The starting design is a 64-residue minibinder that lays its second helix across the strands and loops of a DUF1795 domain-containing protein from Pseudoduganella lurida. All structures and binding effects described here are computed, not measured.

Target: MPSQDLSPLATLRVALEPYPEDARQLTFTPNESAFTAPVEVAAGELEDKATTLAGLADGTITPGAVPFGQGDGVRVNFKYTGQGANDLQLLFEIAYPGPQGYETVTAEAPVSAASQARFAAGLRQLLEDGSGTFDWTVAD

Starting design: PLELPDSEQSKPPGFNKEYVLELIDMFKKNGVDIHIEKVKNLDSEENIQKAYFYLMKLYYKLAR

Folding the sequences together gives this model.
Amino acid sequence: MPSQDLSPLATLRVALEPYPEDARQLTFTPNESAFTAPVEVAAGELEDKATTLAGLADGTITPGAVPFGQGDGVRVNFKYTGQGANDLQLLFEIAYPGPQGYETVTAEAPVSAASQARFAAGLRQLLEDGSGTFDWTVAD
Amino acid sequence: PLELPDSEQSKPPGFNKEYVLELIDMFKKNGVDIHIEKVKNLDSEENIQKAYFYLMKLYYKLAR
Repeated sequence: MPSQDLSPLATLRVALEPYPEDARQLTFTPNESAFTAPVEVAAGELEDKATTLAGLADGTITPGAVPFGQGDGVRVNFKYTGQGANDLQLLFEIAYPGPQGYETVTAEAPVSAASQARFAAGLRQLLEDGSGTFDWTVAD
Repeated sequence: PLELPDSEQSKPPGFNKEYVLELIDMFKKNGVDIHIEKVKNLDSEENIQKAYFYLMKLYYKLAR
């Protein structure tokens, strides 16, 4: 599968807006790039993902993957490795449908517990607002 | 059978309004209904990308 690497992941813009058929569209833009990854999510799914991301920050959830989206559309996956909250390494992955098959864009970064907590809090605030934009600076 | 329009190798897919319009035309010619709300306002790169990914999702769903 073709791939691109944008490492390091320095910033991530996350936007939330209503979408037809009672869905939400969550849009991820890494590193202020021109590439925008729109993902369809259910509201309950977003709450569950925000809770999981917060648990990674406080150590109650073991590092692992936190995927957004499913099926034939754009998918985004936050793949965490490390020994726990004080040792997180993030592989941010976008998989998208291209004319010759699915393509992948990735970016990696170490993520401190404090930075992970800011990310999880930003997503939870976006959910509470129902729409809007959140900019995550990955480094402390 | 659905056949994708030719794509330009020098441009990222999804940033090409002309390709998105060709995708819309391909679906119309094949009698496939599309959600008009998901392909409107193609005057911004963000909306062109969103439309592209919606249309490609539909293509992958319907094509073999």

On binder helix 2, Phe53 sits among target Phe35, Pro38, Val74, Tyr96 and Pro97, while Met56 and Tyr60 meet the target turn around Gly98. Lys50 and Lys57 form salt bridges with target Glu17 and Glu40, respectively. Below, residues belong to the binder unless marked as the target's. Each variant is built on and compared with the reference, the best design so far.

## Variant 1

Pro13Ala/Gln49Lys/Tyr54Met changes a loop proline resting on target Pro99, a helix 2 glutamine hydrogen-bonded to the backbone of target Ala34 and Thr36, and a tyrosine grazing target Tyr19. The variant ranks far lower. It cannot be placed confidently on the target, so lost glutamine hydrogen bonds are only a possible cause.

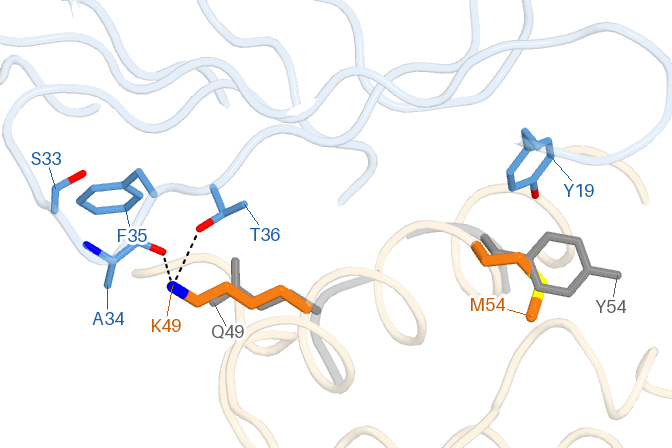
Gln49Lys and Tyr54Met, with old side chains gray and new ones orange, near target Tyr19, Ala34 and Thr36 in blue. The close-ups each come from a single predicted structure, whose polar contacts are dashed; the text counts only contacts that most of the models share.

## Variant 2

Gly14Tyr/Lys57Ser replaces a loop glycine with no lasting contact and the lysine that pairs with target Glu40 and lies against target Asp72 and Gly73. The predicted effect is strongly positive, and both replacements enter the reference. Tyr14 meets target Phe35 and Tyr96, Ser57 makes only glancing contacts, and Lys61 reaches target Asp72. Added aromatic packing plausibly outweighs the lost salt bridge, though neither replacement is tested alone.

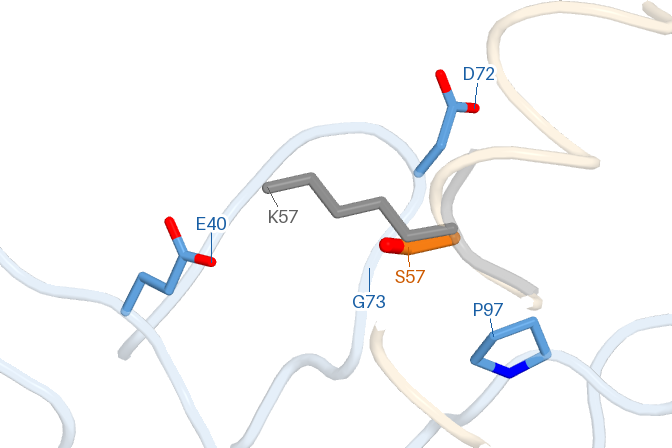
Lys57Ser beside target Glu40, Asp72, Gly73 and Pro97.

## Variant 3

In Gln9Ser/Ile24Tyr/Glu45Leu, only Glu45 on helix 2 starts with a contact, brushing target Ala34. This combination underperforms badly in silico. Leu45 still brushes that alanine and Ser57 hydrogen-bonds to the target Asp72 backbone, but Pro13 and Tyr14 lose their packing. A bulky tyrosine in helix 1 may displace their loop indirectly.

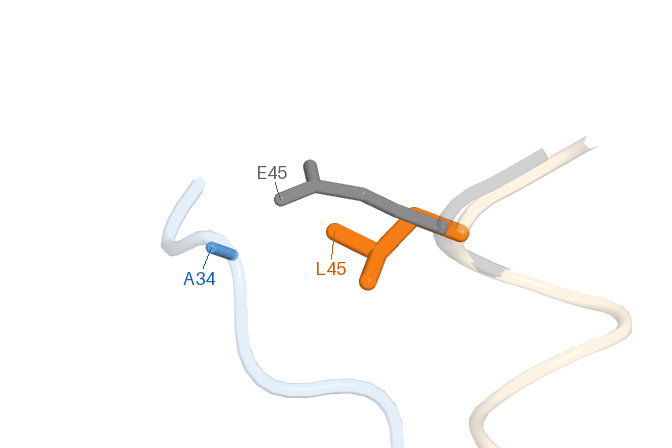
Glu45Leu next to target Ala34.

## Variant 4

Ser10Gly/Ile24Tyr/Glu37Arg combines the same helix 1 replacement with two in loops, all at positions lacking stable target contact. It ranks much lower. The new residues remain unengaged, Tyr14 shifts from target Phe35 toward Pro99, and Pro13 leaves that proline. Loop disturbance in both Ile24Tyr variants casts suspicion on that replacement without isolating it.

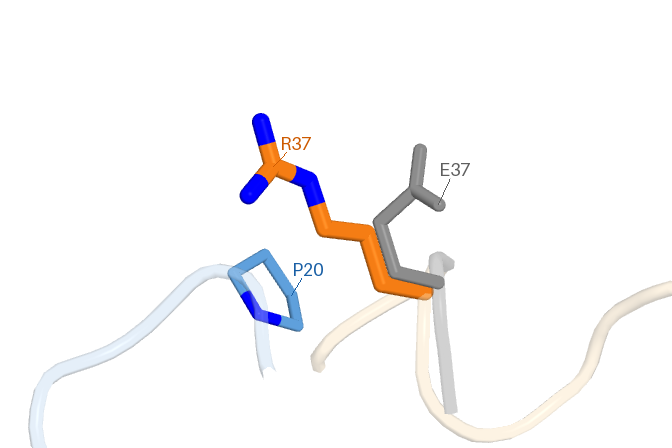
Glu37Arg near target Pro20.

## Variant 5

Pro1Gln/Glu37Arg/Lys40Arg alters three loop residues that have no steady partner on the target. It is predicted to be strongly deleterious. None finds a partner, while Pro13, Tyr14 and Phe15 release target Pro99, Tyr96 and Ala34, respectively. The damage appears indirect.

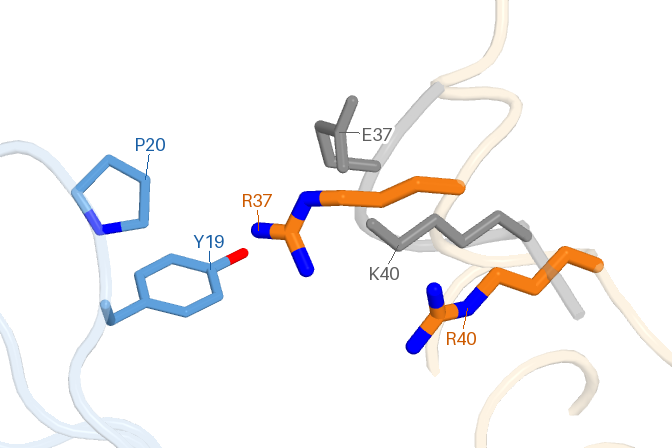
Glu37Arg and Lys40Arg near target Tyr19 and Pro20.

## Variant 6

Ser7Glu/Glu37Arg/Lys40Arg repeats the two arginines and replaces a loop serine that skims target Pro99 and Gln100. The predicted effect is sharply negative. Glu7 skims only the proline, and Lys61 leaves target Asp72. These small shifts do not explain so large a drop.

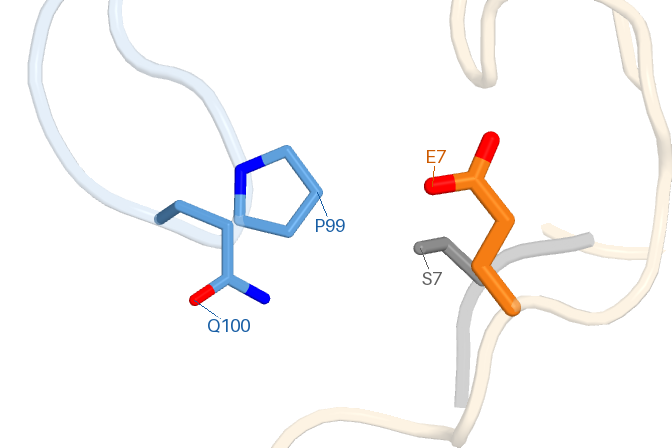
Ser7Glu beside target Pro99 and Gln100.

## Variant 7

Lys38Leu/Glu45Lys/Glu46His removes a loop lysine that lies against target Tyr19 and Pro20 and pairs with target Glu40. The two helix 2 glutamates lightly touch target Ala34, Thr27 and Thr36 between them. The variant ranks far lower, with no reliable binding geometry. Leucine cannot keep the salt bridge, which may contribute alongside the altered helix charge.

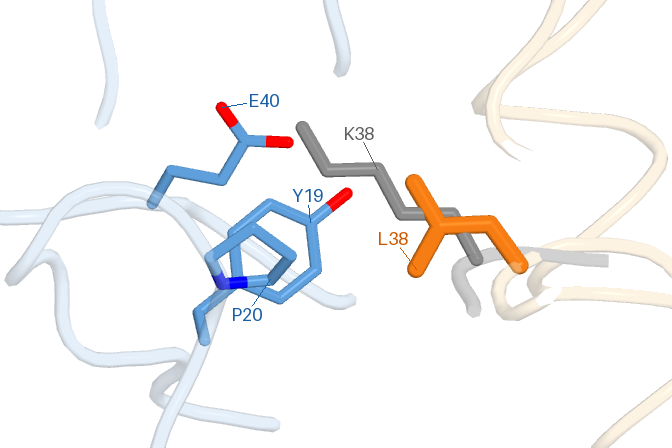
Lys38Leu with target Tyr19, Pro20 and Glu40.

## Variant 8

Leu4Asn/Phe53Leu/Tyr54His changes a loop leucine on target Pro99, the phenylalanine in the central hydrophobic patch, and its unengaged neighbor. In silico it underperforms severely, and its placement becomes uncertain. Leucine may underfill the patch, and polar asparagine is probably a poor partner for a proline ring.

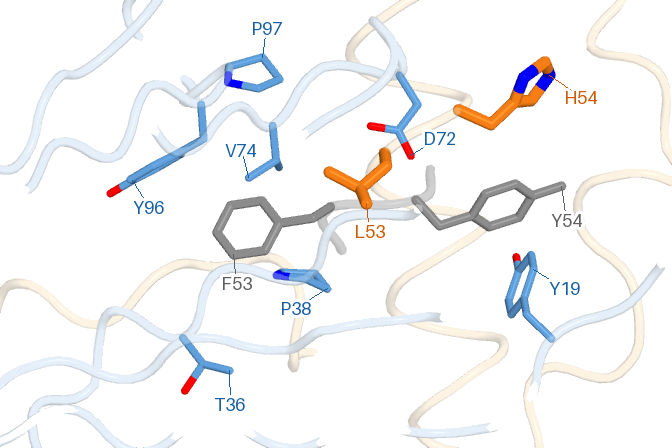
Phe53Leu and Tyr54His with target Tyr19, Pro38, Val74, Tyr96 and Pro97.

## Variant 9

Ser7Asp/Ser10Gly/Ser57Gly replaces three serines: Ser7 skims target Pro99 and Gln100, Ser10 has no partner, and Ser57 grazes target Asp72, Gly73 and Pro97. The result ranks higher and becomes the reference. Asp7 settles on target Pro99, Phe53 regains target Pro97, His35 hydrogen-bonds to target Glu21, and Arg64 pairs with target Asp72, which Tyr60 leaves. Glycine at 57 may let the helix sit closer, but the three effects are not separated here.

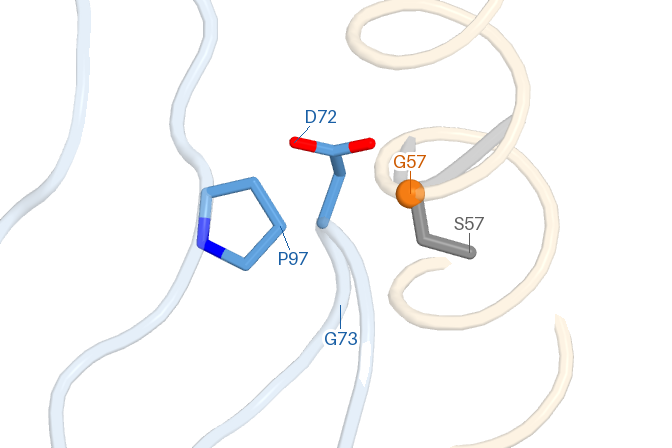
Ser57Gly facing target Asp72, Gly73 and Pro97.

## Variant 10

Lys40Arg/Glu45Leu/Gly57Ser changes the unengaged Lys40, the glutamate brushing target Ala34, and the glycine grazing target Asp72, Gly73 and Pro97. It is predicted to be neutral, so the reference stands. Contacts at these positions hardly change, and Tyr60 takes over from Lys61 on target Asp72. Opposing effects could be cancelling.

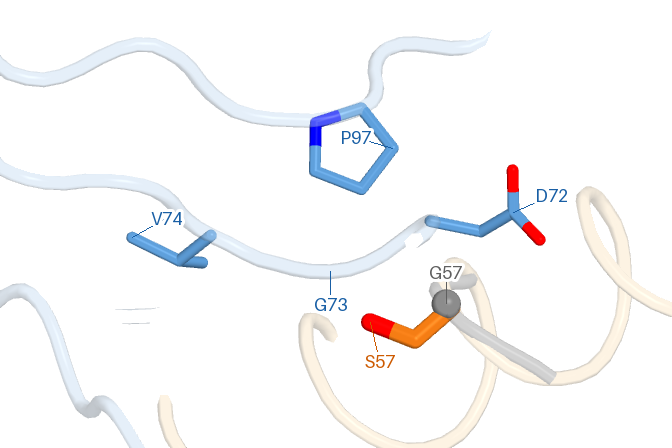
Gly57Ser opposite target Asp72, Gly73, Val74 and Pro97.

## Variant 11

Phe15Gln/Glu37Arg/Lys40Arg replaces a loop phenylalanine resting on target Ala34, a glutamate now grazing target Pro20, and the free Lys40. The predicted effect is large and negative. Gln15 only brushes the alanine, and His35, Lys38 and Gln49 each lose contact with part of the target. Either the missing ring or the charge reversal could loosen the interface.

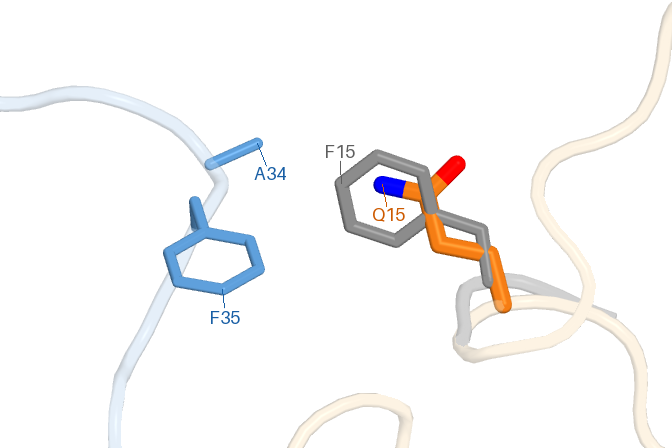
Phe15Gln beside target Ala34 and Phe35.

## Variant 12

Phe15Gln/Lys40Arg/Gly57Ser again takes the ring off target Ala34 and replaces the free lysine, this time restoring serine opposite target Gly73. It ranks far lower. Gln15 makes only faint contact, Qln49's packing on target Thr36 is lost, and Phe53 leaves target Pro97. Phe15 may help seat helix 2.

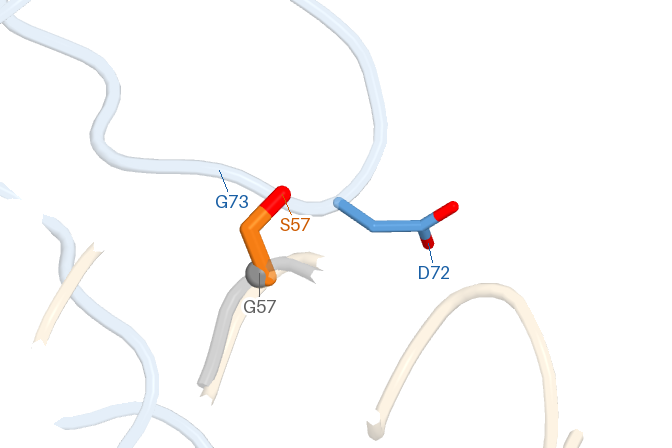
Gly57Ser near target Asp72 and Gly73.

## Variant 13

Lys40Arg/Gly57Ser changes only the free lysine and the glycine grazing target Asp72 and Gly73. The pair underperforms in silico. Arg40 finds no partner and Lys61 leaves target Asp72, which explains little. Comparison is more informative: adding Phe15Gln (variant 12) deepens the loss, whereas adding Glu45Leu (variant 10) erases it, suggesting that both positions favor hydrophobic side chains in this background.

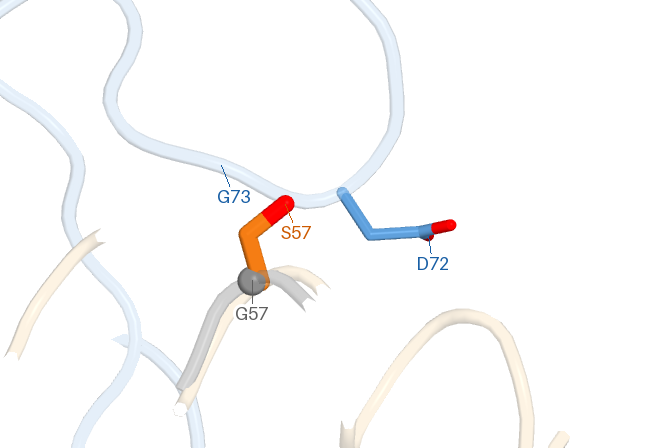
Gly57Ser across from target Asp72 and Gly73.

## Variant 14

Glu37Arg/Lys40Arg/Asn41Pro changes three residues in one loop, of which only Glu37 grazes the target, at Pro20. The set is predicted to be highly deleterious. Arg37 lies against that proline, and Arg40 bonds with target Glu17 and Gln25, but Pro13 and Tyr14 lose their packing. Those losses likely outweigh the local gains.

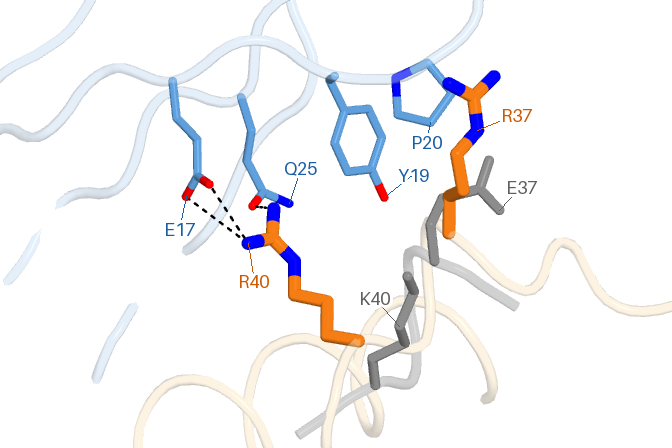
Lys40Arg and Glu37Arg with target Glu17, Tyr19, Pro20 and Gln25.

## Variant 15

In Lys40Arg/Glu45Leu/Ala51Ser, the old glutamate brushes target Ala34, while the lysine and the helix 2 alanine have no stable contact. This variant outperforms the reference in silico and replaces it. Arg40 forms a salt bridge with target Glu17 and a hydrogen bond with target Gln25, and Tyr60 regains target Asp72. Leu45 remains peripheral and Ser51 unengaged. The polar bonds may help because the loop packing survives, although arginine at 40 often fails to form them in other combinations.

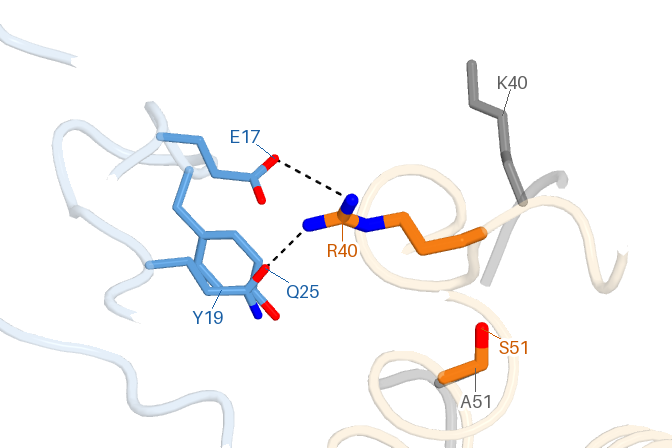
Lys40Arg and Ala51Ser with target Glu17, Tyr19 and Gln25.

## Variant 16

Tyr14Phe/Tyr52Trp replaces the tyrosine on target Phe35 and Tyr96 and a helix 2 tyrosine hydrogen-bonded to the target Pro97 backbone. It ranks lower. Phe14 keeps both partners, while Trp52 lies along target Pro97, Gly98 and Pro99 without the hydrogen bond. Phe53 and Met56 lose some packing there, although Glu46 gains a salt bridge to target Arg13. The larger ring may crowd its neighbors, but the lost hydroxyl at 14 could also matter.

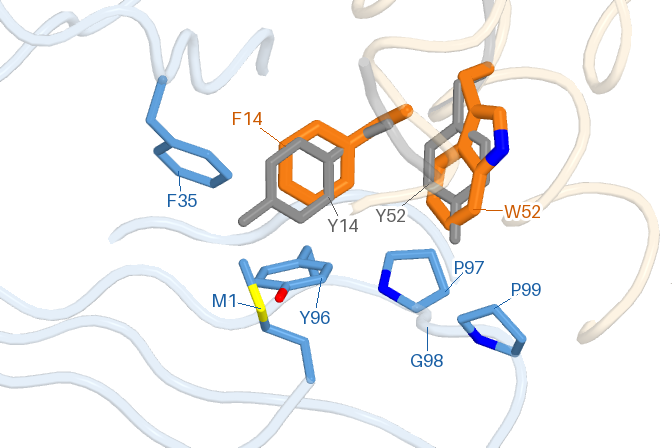
Tyr52Trp and Tyr14Phe with target Phe35 and Tyr96 through Pro99.

## Variant 17

Leu4Phe/Tyr19Phe/Phe53Trp changes the leucine on target Pro99, a helix 1 tyrosine grazing that proline, and the phenylalanine in the hydrophobic patch. The predicted effect is strongly negative. Trp53 keeps the patch and adds a hydrogen bond to the target Thr36 backbone. However, Phe4 and Phe19 make no lasting contact, Asp7 loses its packing on target Pro99, and Tyr14 leaves target Tyr96. Extra bulk may push the N-terminal loop away.

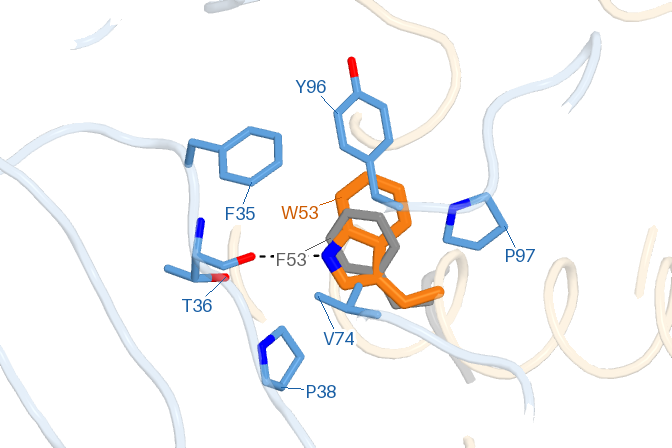
Phe53Trp among target Phe35, Thr36, Pro38, Val74, Tyr96 and Pro97.

## The final design

Variant 15 is the best overall, carrying Ser7Asp/Ser10Gly/Gly14Tyr/Lys40Arg/Glu45Leu/Ala51Ser/Lys57Gly. It ranks far higher than the start, with a confidently predicted interface.

Final design: PLELPDDEQGKPPYFNKEYVLELIDMFKKNGVDIHIEKVRNLDSLENIQKSYFYLMGLYYKLAR

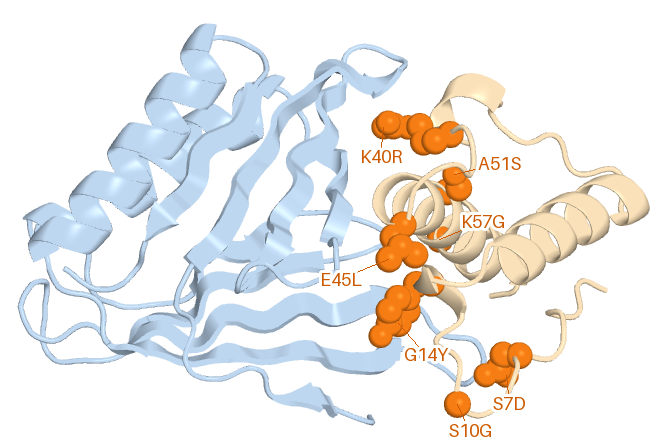
The final complex, with the target pale blue, the binder pale orange and side chains that differ from the start as orange spheres.

The predictions favor an aromatic core: Phe53 in the hydrophobic patch, Tyr14 on target Phe35 and Tyr96, and Tyr52 and Tyr60 hydrogen-bonding to the target backbone between Pro97 and Gly101. Met56 packs alongside, and the higher-ranking designs keep position 57 small. Leu4, Asp7 and Pro13 gather around target Pro99, while Phe15 covers target Ala34.

At the rim, they favor polar partners: Lys38 for target Glu40, Arg40 and Lys50 for target Glu17, and Gln49 for the backbone of target Ala34 and Thr36.

They disfavor glutamine at 15. Glu37Arg, Ile24Tyr, Tyr52Trp and resizing Phe53 also look best avoided, though each appears only alongside other replacements. Throughout, new contacts bring no predicted benefit when the packing around Pro13 and Tyr14 is lost.